# Side-chain replacements in a minibinder against Immunity protein 50

The starting design is an 80-residue minibinder that lays three strands and their loops across Immunity protein 50 from Paenibacillaceae, making both hydrophobic and charged contacts.

Target: MCEMNPYLYGEIIPSTSIGEYRLGIKLNELLNGIDVEYTLKKSRSNTFTHVVDIEGMSFFFDFSTELLIQITVSSGYKGKYKGLIGIGSILIEYKDQISYQLDKEDNDCGLFLPNAPGMWIQTAKWGDDNAPIELISVNKIHKNW

Starting design: MERRRFKIEVRKTRFGIFYVRVSTEDGSEAKYHIFLDLGDIADFLFYLSYVLGADLEIDLESANDPELKEMLRKVIEELQ

Modelled complex:
């Protein structure tokens, strides 16, 4: 049944892409590539103009450039970073293969990979590397990468 | 007869994105909802409570932003 949604299986590539969805594309380019139902919301924030949501993925467009600058995957997403970690993975089990640390500028809410900038991870207990990963983001919105 | 109970945790990332984690009381199921605006979060929480009839346990202490905390306090007060 889950095989009916191939977009859920794309590789997670920090600062670059998730699956076929590449950071830096325009809203119309994204929407032309989506063949499932989506929600489009205009944001009132000073960071993003629009958010597009599909099952398991959210797409955030930059306020000033109007280009895709973050993709977040969540429950149901099957693709992985380097074939190692994805939604449901427990980071501490990969401590010998992946360097990660708490994001102190995020009130210890998320984790990042110092050797793979442009990727953020949130687990079921925020800041806990022994809880399953529930969110993974790739982005270019950090000025201090 | 049986009321739905959800634990609500809301966090603001340094990216300006709000993540609302909605989980069952026993923790067996959880889903994230993503928002860019505090008003949209409040509307969502009111929808869960007033339309879906859920009892919300809103975790005020986990909120990491003063404006977010204040909005959550107002939601808690309104739902009582």
């Amino acid at each position: 049944m889950c095989e009916m949604n191939p977009y859920l299986y794309g590789e997670i590539i920090p600062s670059t892409s998730i699956g076929e969805y590449r950071l830096g594309i325009k809203l119309n380019e994204l929407l032309n590539g989506i063949d499932v139902e989506y929600t489009l919301k205009k944001s009132r924030s000073n960071t993003f103009t629009h958010v597009v949501d599909i099952e398991g993925m959210s797409f955030f467009f930059d306020f000033s450039t109007e280009l895709l600058i973050q993709i977040t995957v969540s429950s149901g997403y099957k693709g992985k970073y380097k074939g190692l970690i994805g939604i449901g993975s427990i980071l501490i089990e990969y401590k010998d293969q992946i360097s990660y640390q708490l994001d102190k500028e995020d009130n210890d809410c998320g984790l990042f990979l110092p050797n793979a900038p442009g990727m953020w991870i949130q687990t079921a207990k925020w800041g806990d590397d022994n809880a399953p990963i529930e969110l993974i983001s790739v982005n270019k919105i950090h000025k201090n990468w | 007869m049986e009321r739905r109970r959800f634990k609500i945790e809301v966090r603001k990332t340094r990216f300006g994105i709000f993540y609302v984690r909605v989980s069952t009381e026993d923790g067996s199921e959880a889903k994230y909802h993503i928002f860019l605006d505090l008003g949209d979060i409040a509307d969502f929480l009111f929808y869960l409570s007033y339309v879906l009839g859920a009892d919300l346990e809103i975790d005020l202490e986990s909120a990491n932003d003063p404006e977010l905390k204040e909005m959550l306090r107002k939601v808690i007060e309104e739902l009582q």

The structures and binding effects described here are all computational predictions, not measurements. Each design makes one replacement in the reference, the best binder so far.

## R11W

Problem: What does R11W, in the binder's first strand, do?

Solution: It is predicted to weaken binding. Arginine lies against the target's C109 and W126, but tryptophan yields no reliable pose, leaving the cause uncertain. The starting design remains the reference.

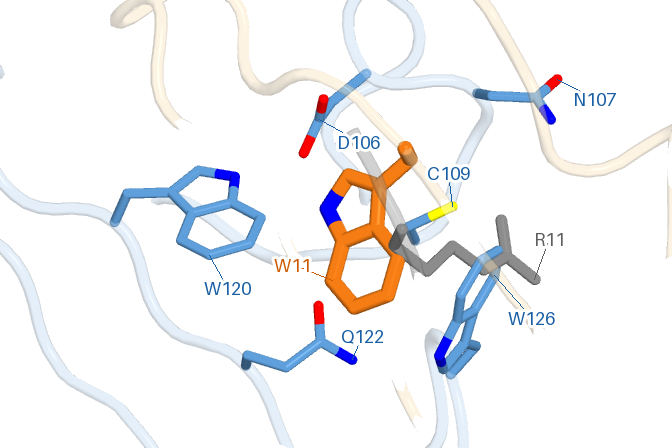
R11W near target C109 and W126, with the old side chain gray, the new one orange and target residues blue. Throughout, dashed lines are the polar contacts of just the one model drawn; a bond that most other predictions lack is treated as absent in the text.

## Y32W

Problem: How does a larger ring fare in strand 3, with Y32W?

Solution: It is predicted to be neutral. Tryptophan keeps tyrosine's packing against target W126, E134 and L135 and its hydrogen bond to E134, but loses those to W126 and the T123 backbone. New contacts from binder R14 and F15 to target W145 may compensate. Tyrosine stays.

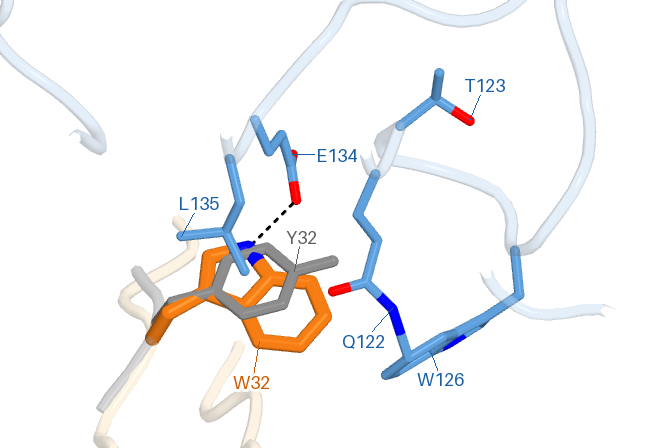
Y32W near target T123, W126, E134 and L135.

## I17H

Problem: What follows from I17H in strand 2?

Solution: The complex is predicted to be destabilized. Isoleucine rests on target F48 and F60, a greasy surface that may suit a polar ring poorly. Histidine's placement is too uncertain to confirm this.

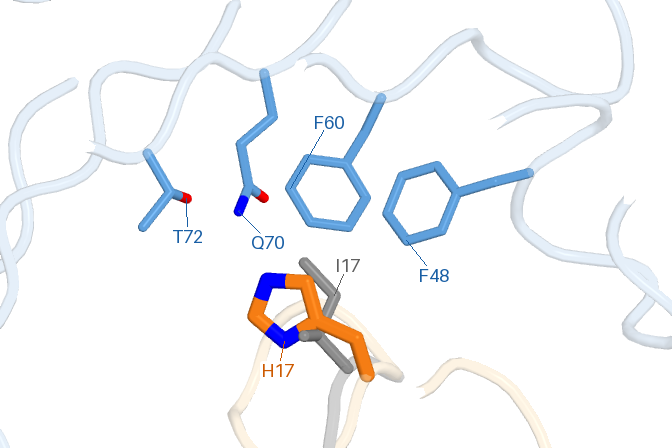
I17H near target F48 and F60.

## I34F

Problem: What happens when I34F puts a ring on strand 3?

Solution: Binding is predicted to strengthen. Phenylalanine retains isoleucine's contacts with target F60 and T72, reaches S58 and L135, and forms a backbone hydrogen bond to K41. The ring probably fills this shallow patch better. Binder R11 also gains a salt bridge to target D106 and a hydrogen bond to Q122, though some packing is lost elsewhere. This design becomes the reference.

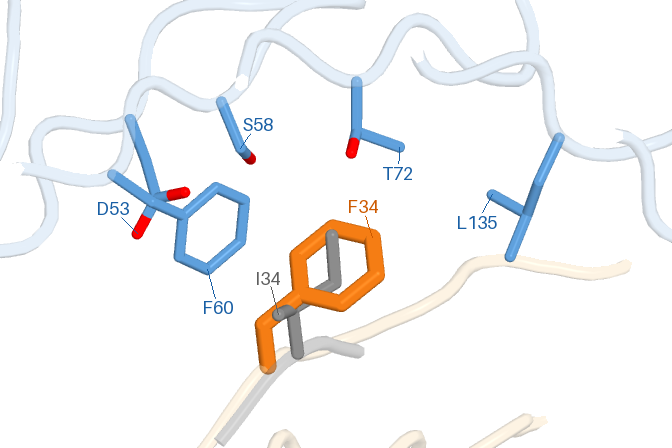
I34F near target S58, F60, T72 and L135.

## F15V

Problem: What does F15V do in the loop after strand 1?

Solution: It is predicted to be deleterious. Phenylalanine touches target W120 and I141; valine keeps I141 but trades W120 for F48. The smaller side chain presumably cannot replace the aromatic contact.

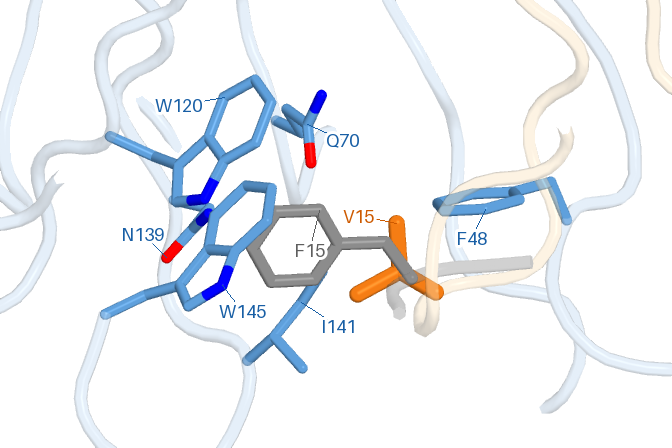
F15V near target F48, W120 and I141.

## I17M

Problem: How does a flexible side chain fare in strand 2, with I17M?

Solution: Weaker binding is predicted. Methionine meets the same target F48 and F60, while binder R11 loses its hydrogen bond to target Q122. Together with histidine, this suggests a preference for isoleucine's branched, nonpolar shape.

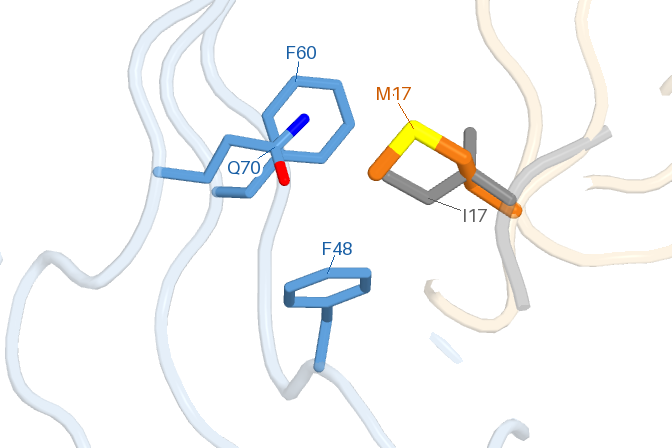
I17M near target F48 and F60.

## R21W

Problem: What is the effect of R21W, further along strand 2?

Solution: It is predicted to destabilize the complex greatly. Arginine lies against target W126 and forms a salt bridge with E134, whereas tryptophan only grazes E134. Binder R11 also loses its bonds to target D106 and Q122, so the disruption appears to spread.

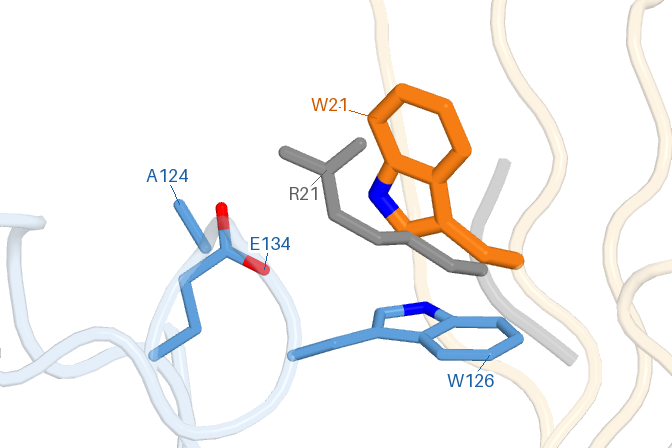
R21W near target W126 and E134.

## R11A

Problem: What happens when R11A shortens this strand 1 side chain?

Solution: Binding is predicted to weaken. Arginine now bonds with target D106 and Q122 while lying against C109 and W126. Alanine, lacking both reach and charge, keeps only W126.

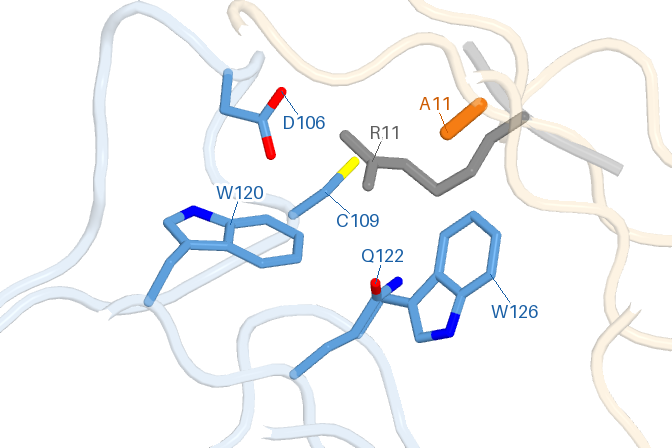
R11A near target D106, C109, Q122 and W126.

## T13V

Problem: T13V exchanges a hydroxyl for a methyl in strand 1; what results?

Solution: The replacement is predicted to be deleterious. Threonine only brushes target D106 and W120, and valine packs against W120. However, binder R11 loses its D106 salt bridge and C109 contact, which may outweigh that gain.

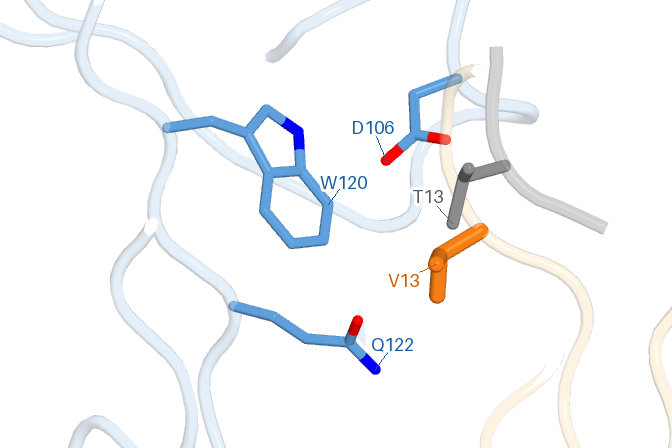
T13V near target D106 and W120.

## R11N

Problem: How does a short polar side chain perform, with R11N?

Solution: Much weaker binding is predicted. Asparagine hydrogen-bonds to target D106 and touches W126, but gives up the salt bridge, C109 and Q122. Binder R14 loses its hold on D106 too. Polarity alone seems insufficient.

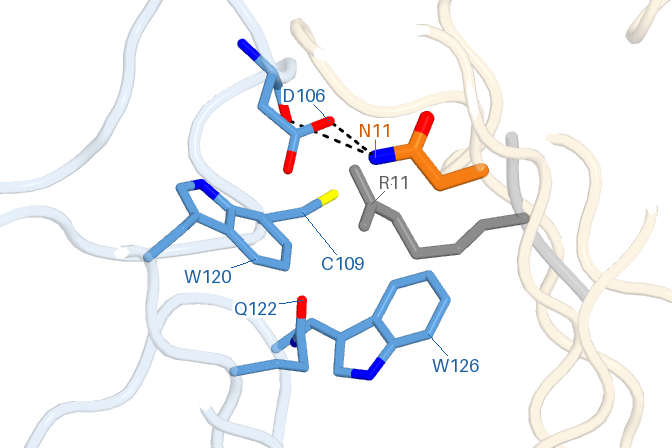
R11N near target D106, C109, Q122 and W126.

## R14K

Problem: What comes of exchanging one positive loop residue for another, with R14K?

Solution: It is predicted to stabilize the complex. Like arginine, lysine lies along target D103, E105 and D106, with a salt bridge to D103 and a backbone hydrogen bond to D106. It loses the E105 salt bridge, so the contacts do not explain the gain. The reference now carries I34F and R14K.

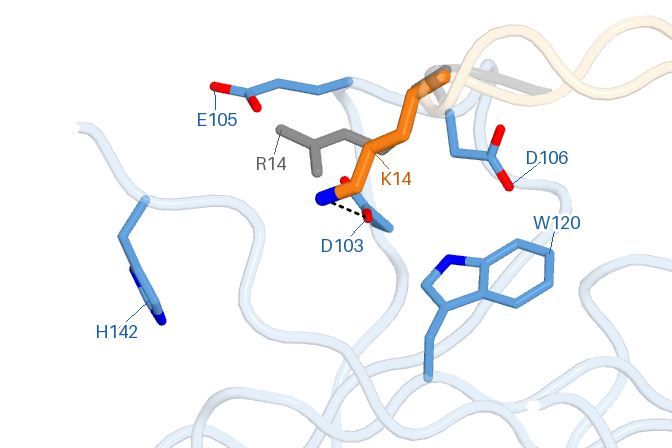
R14K near target D103, E105 and D106.

## S62V

Problem: What does S62V do in a later loop of the binder?

Solution: Predicted binding is essentially unchanged. Serine and valine both touch target W126, so added hydrophobicity apparently brings little here. Serine stays.

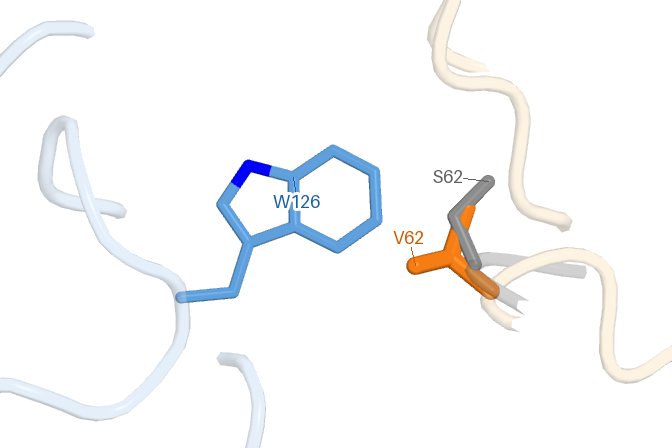
S62V near target W126.

## R11L

Problem: How does an aliphatic side chain fare in strand 1, with R11L?

Solution: It is predicted to be strongly deleterious. Leucine keeps target C109 and W126 but loses arginine's W120 contact and its bonds to D106 and Q122. Binder Y32 also loses a hydrogen bond to Q122. Every replacement tried here is consistent with a need for both length and positive charge.

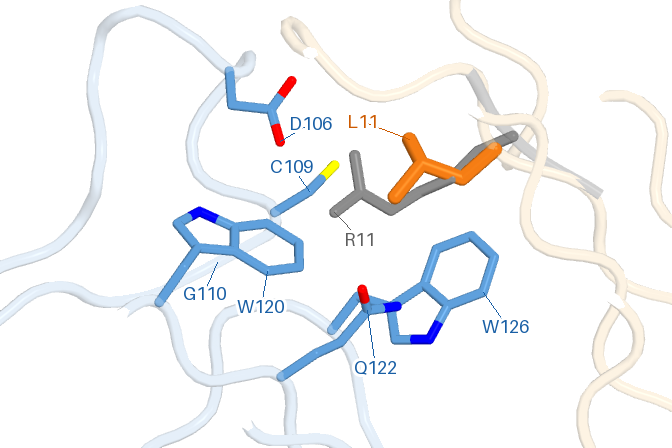
R11L near target D106, C109, W120, Q122 and W126.

## L36I

Problem: What happens when L36I moves a branch point in the loop after strand 3?

Solution: The complex is predicted to be less stable. Both isomers touch target S43, F48 and V51, so the contacts offer no explanation. Branching nearer the backbone may suit this loop less well.

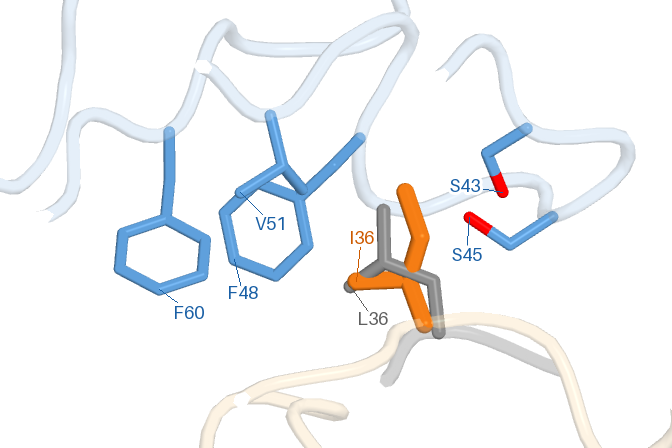
L36I near target S43, F48 and V51.

## Y19Q

Problem: What follows when Y19Q removes a ring from strand 2?

Solution: It is predicted to be beneficial. Tyrosine packs against target W120, Q122 and L135; glutamine gives up that packing and hydrogen-bonds to Q122. A slimmer amide may suit this partly polar spot better. Y19Q joins I34F and R14K in the reference.

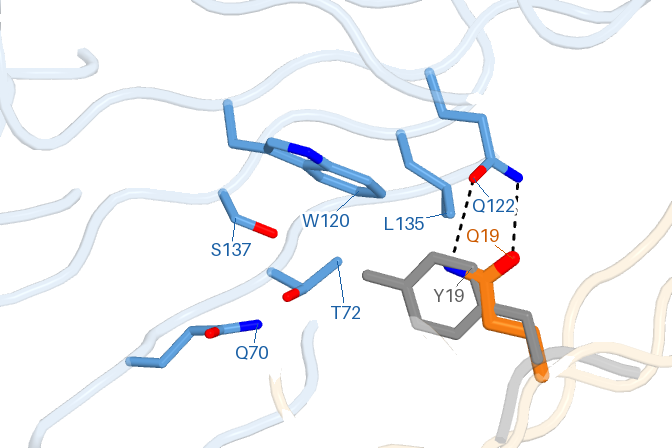
Y19Q near target W120, Q122 and L135.

## E29P

Problem: What does E29P do in the loop before strand 3?

Solution: A neutral effect is predicted. Glutamate has no lasting contact with the target, and proline only skims its S75. The reference stands.

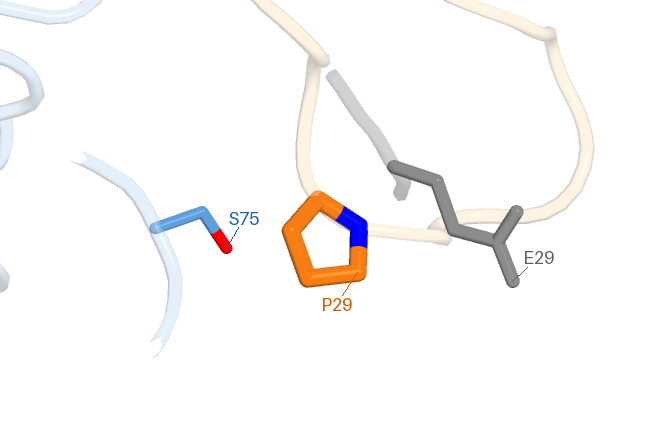
E29P near target S75.

## E67D

Problem: What results from E67D in the binder's second helix?

Solution: No real change in binding is predicted. Neither acid engages the target steadily, which probably makes its length unimportant. Glutamate stays.

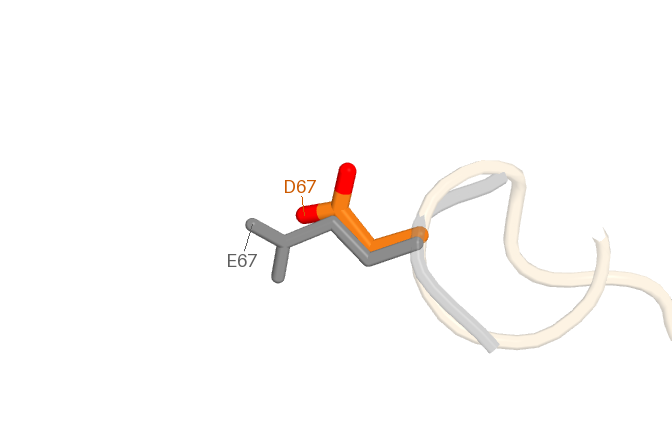
E67D, with no target residue close enough to draw.

## What the target wants

The best design combines I34F, R14K and Y19Q. It is predicted to bind far more strongly than the start, with a confidently modelled interface.

Final design: MERRRFKIEVRKTKFGIFQVRVSTEDGSEAKYHFFLDLGDIADFLFYLSYVLGADLEIDLESANDPELKEMLRKVIEELQ

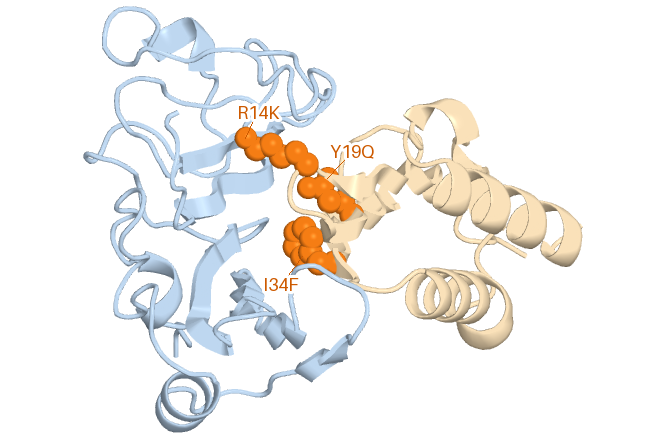
The final complex, with the target pale blue, the binder pale orange and the replaced side chains as orange spheres.

The predictions favor positive side chains facing the target's acids: binder R11 with D106, K14 with D103, and R21 with E134. Both arginines also lie against target W126, so their long chains probably matter alongside their charges.

For packing, the predictions favor binder F15 against target W120, I17 and L36 against F48 and F60, and F34 across S58, F60, T72 and L135. Binder Q19 supplies an amide for target Q122, while position 32 accepts tyrosine or tryptophan beside E134 and L135.

The replacements tried at binder positions 29, 62 and 67 matter little. The predictions argue against removing either arginine, shrinking F15, putting valine at 13, or assuming that a similar hydrophobic residue can stand in for I17 or L36.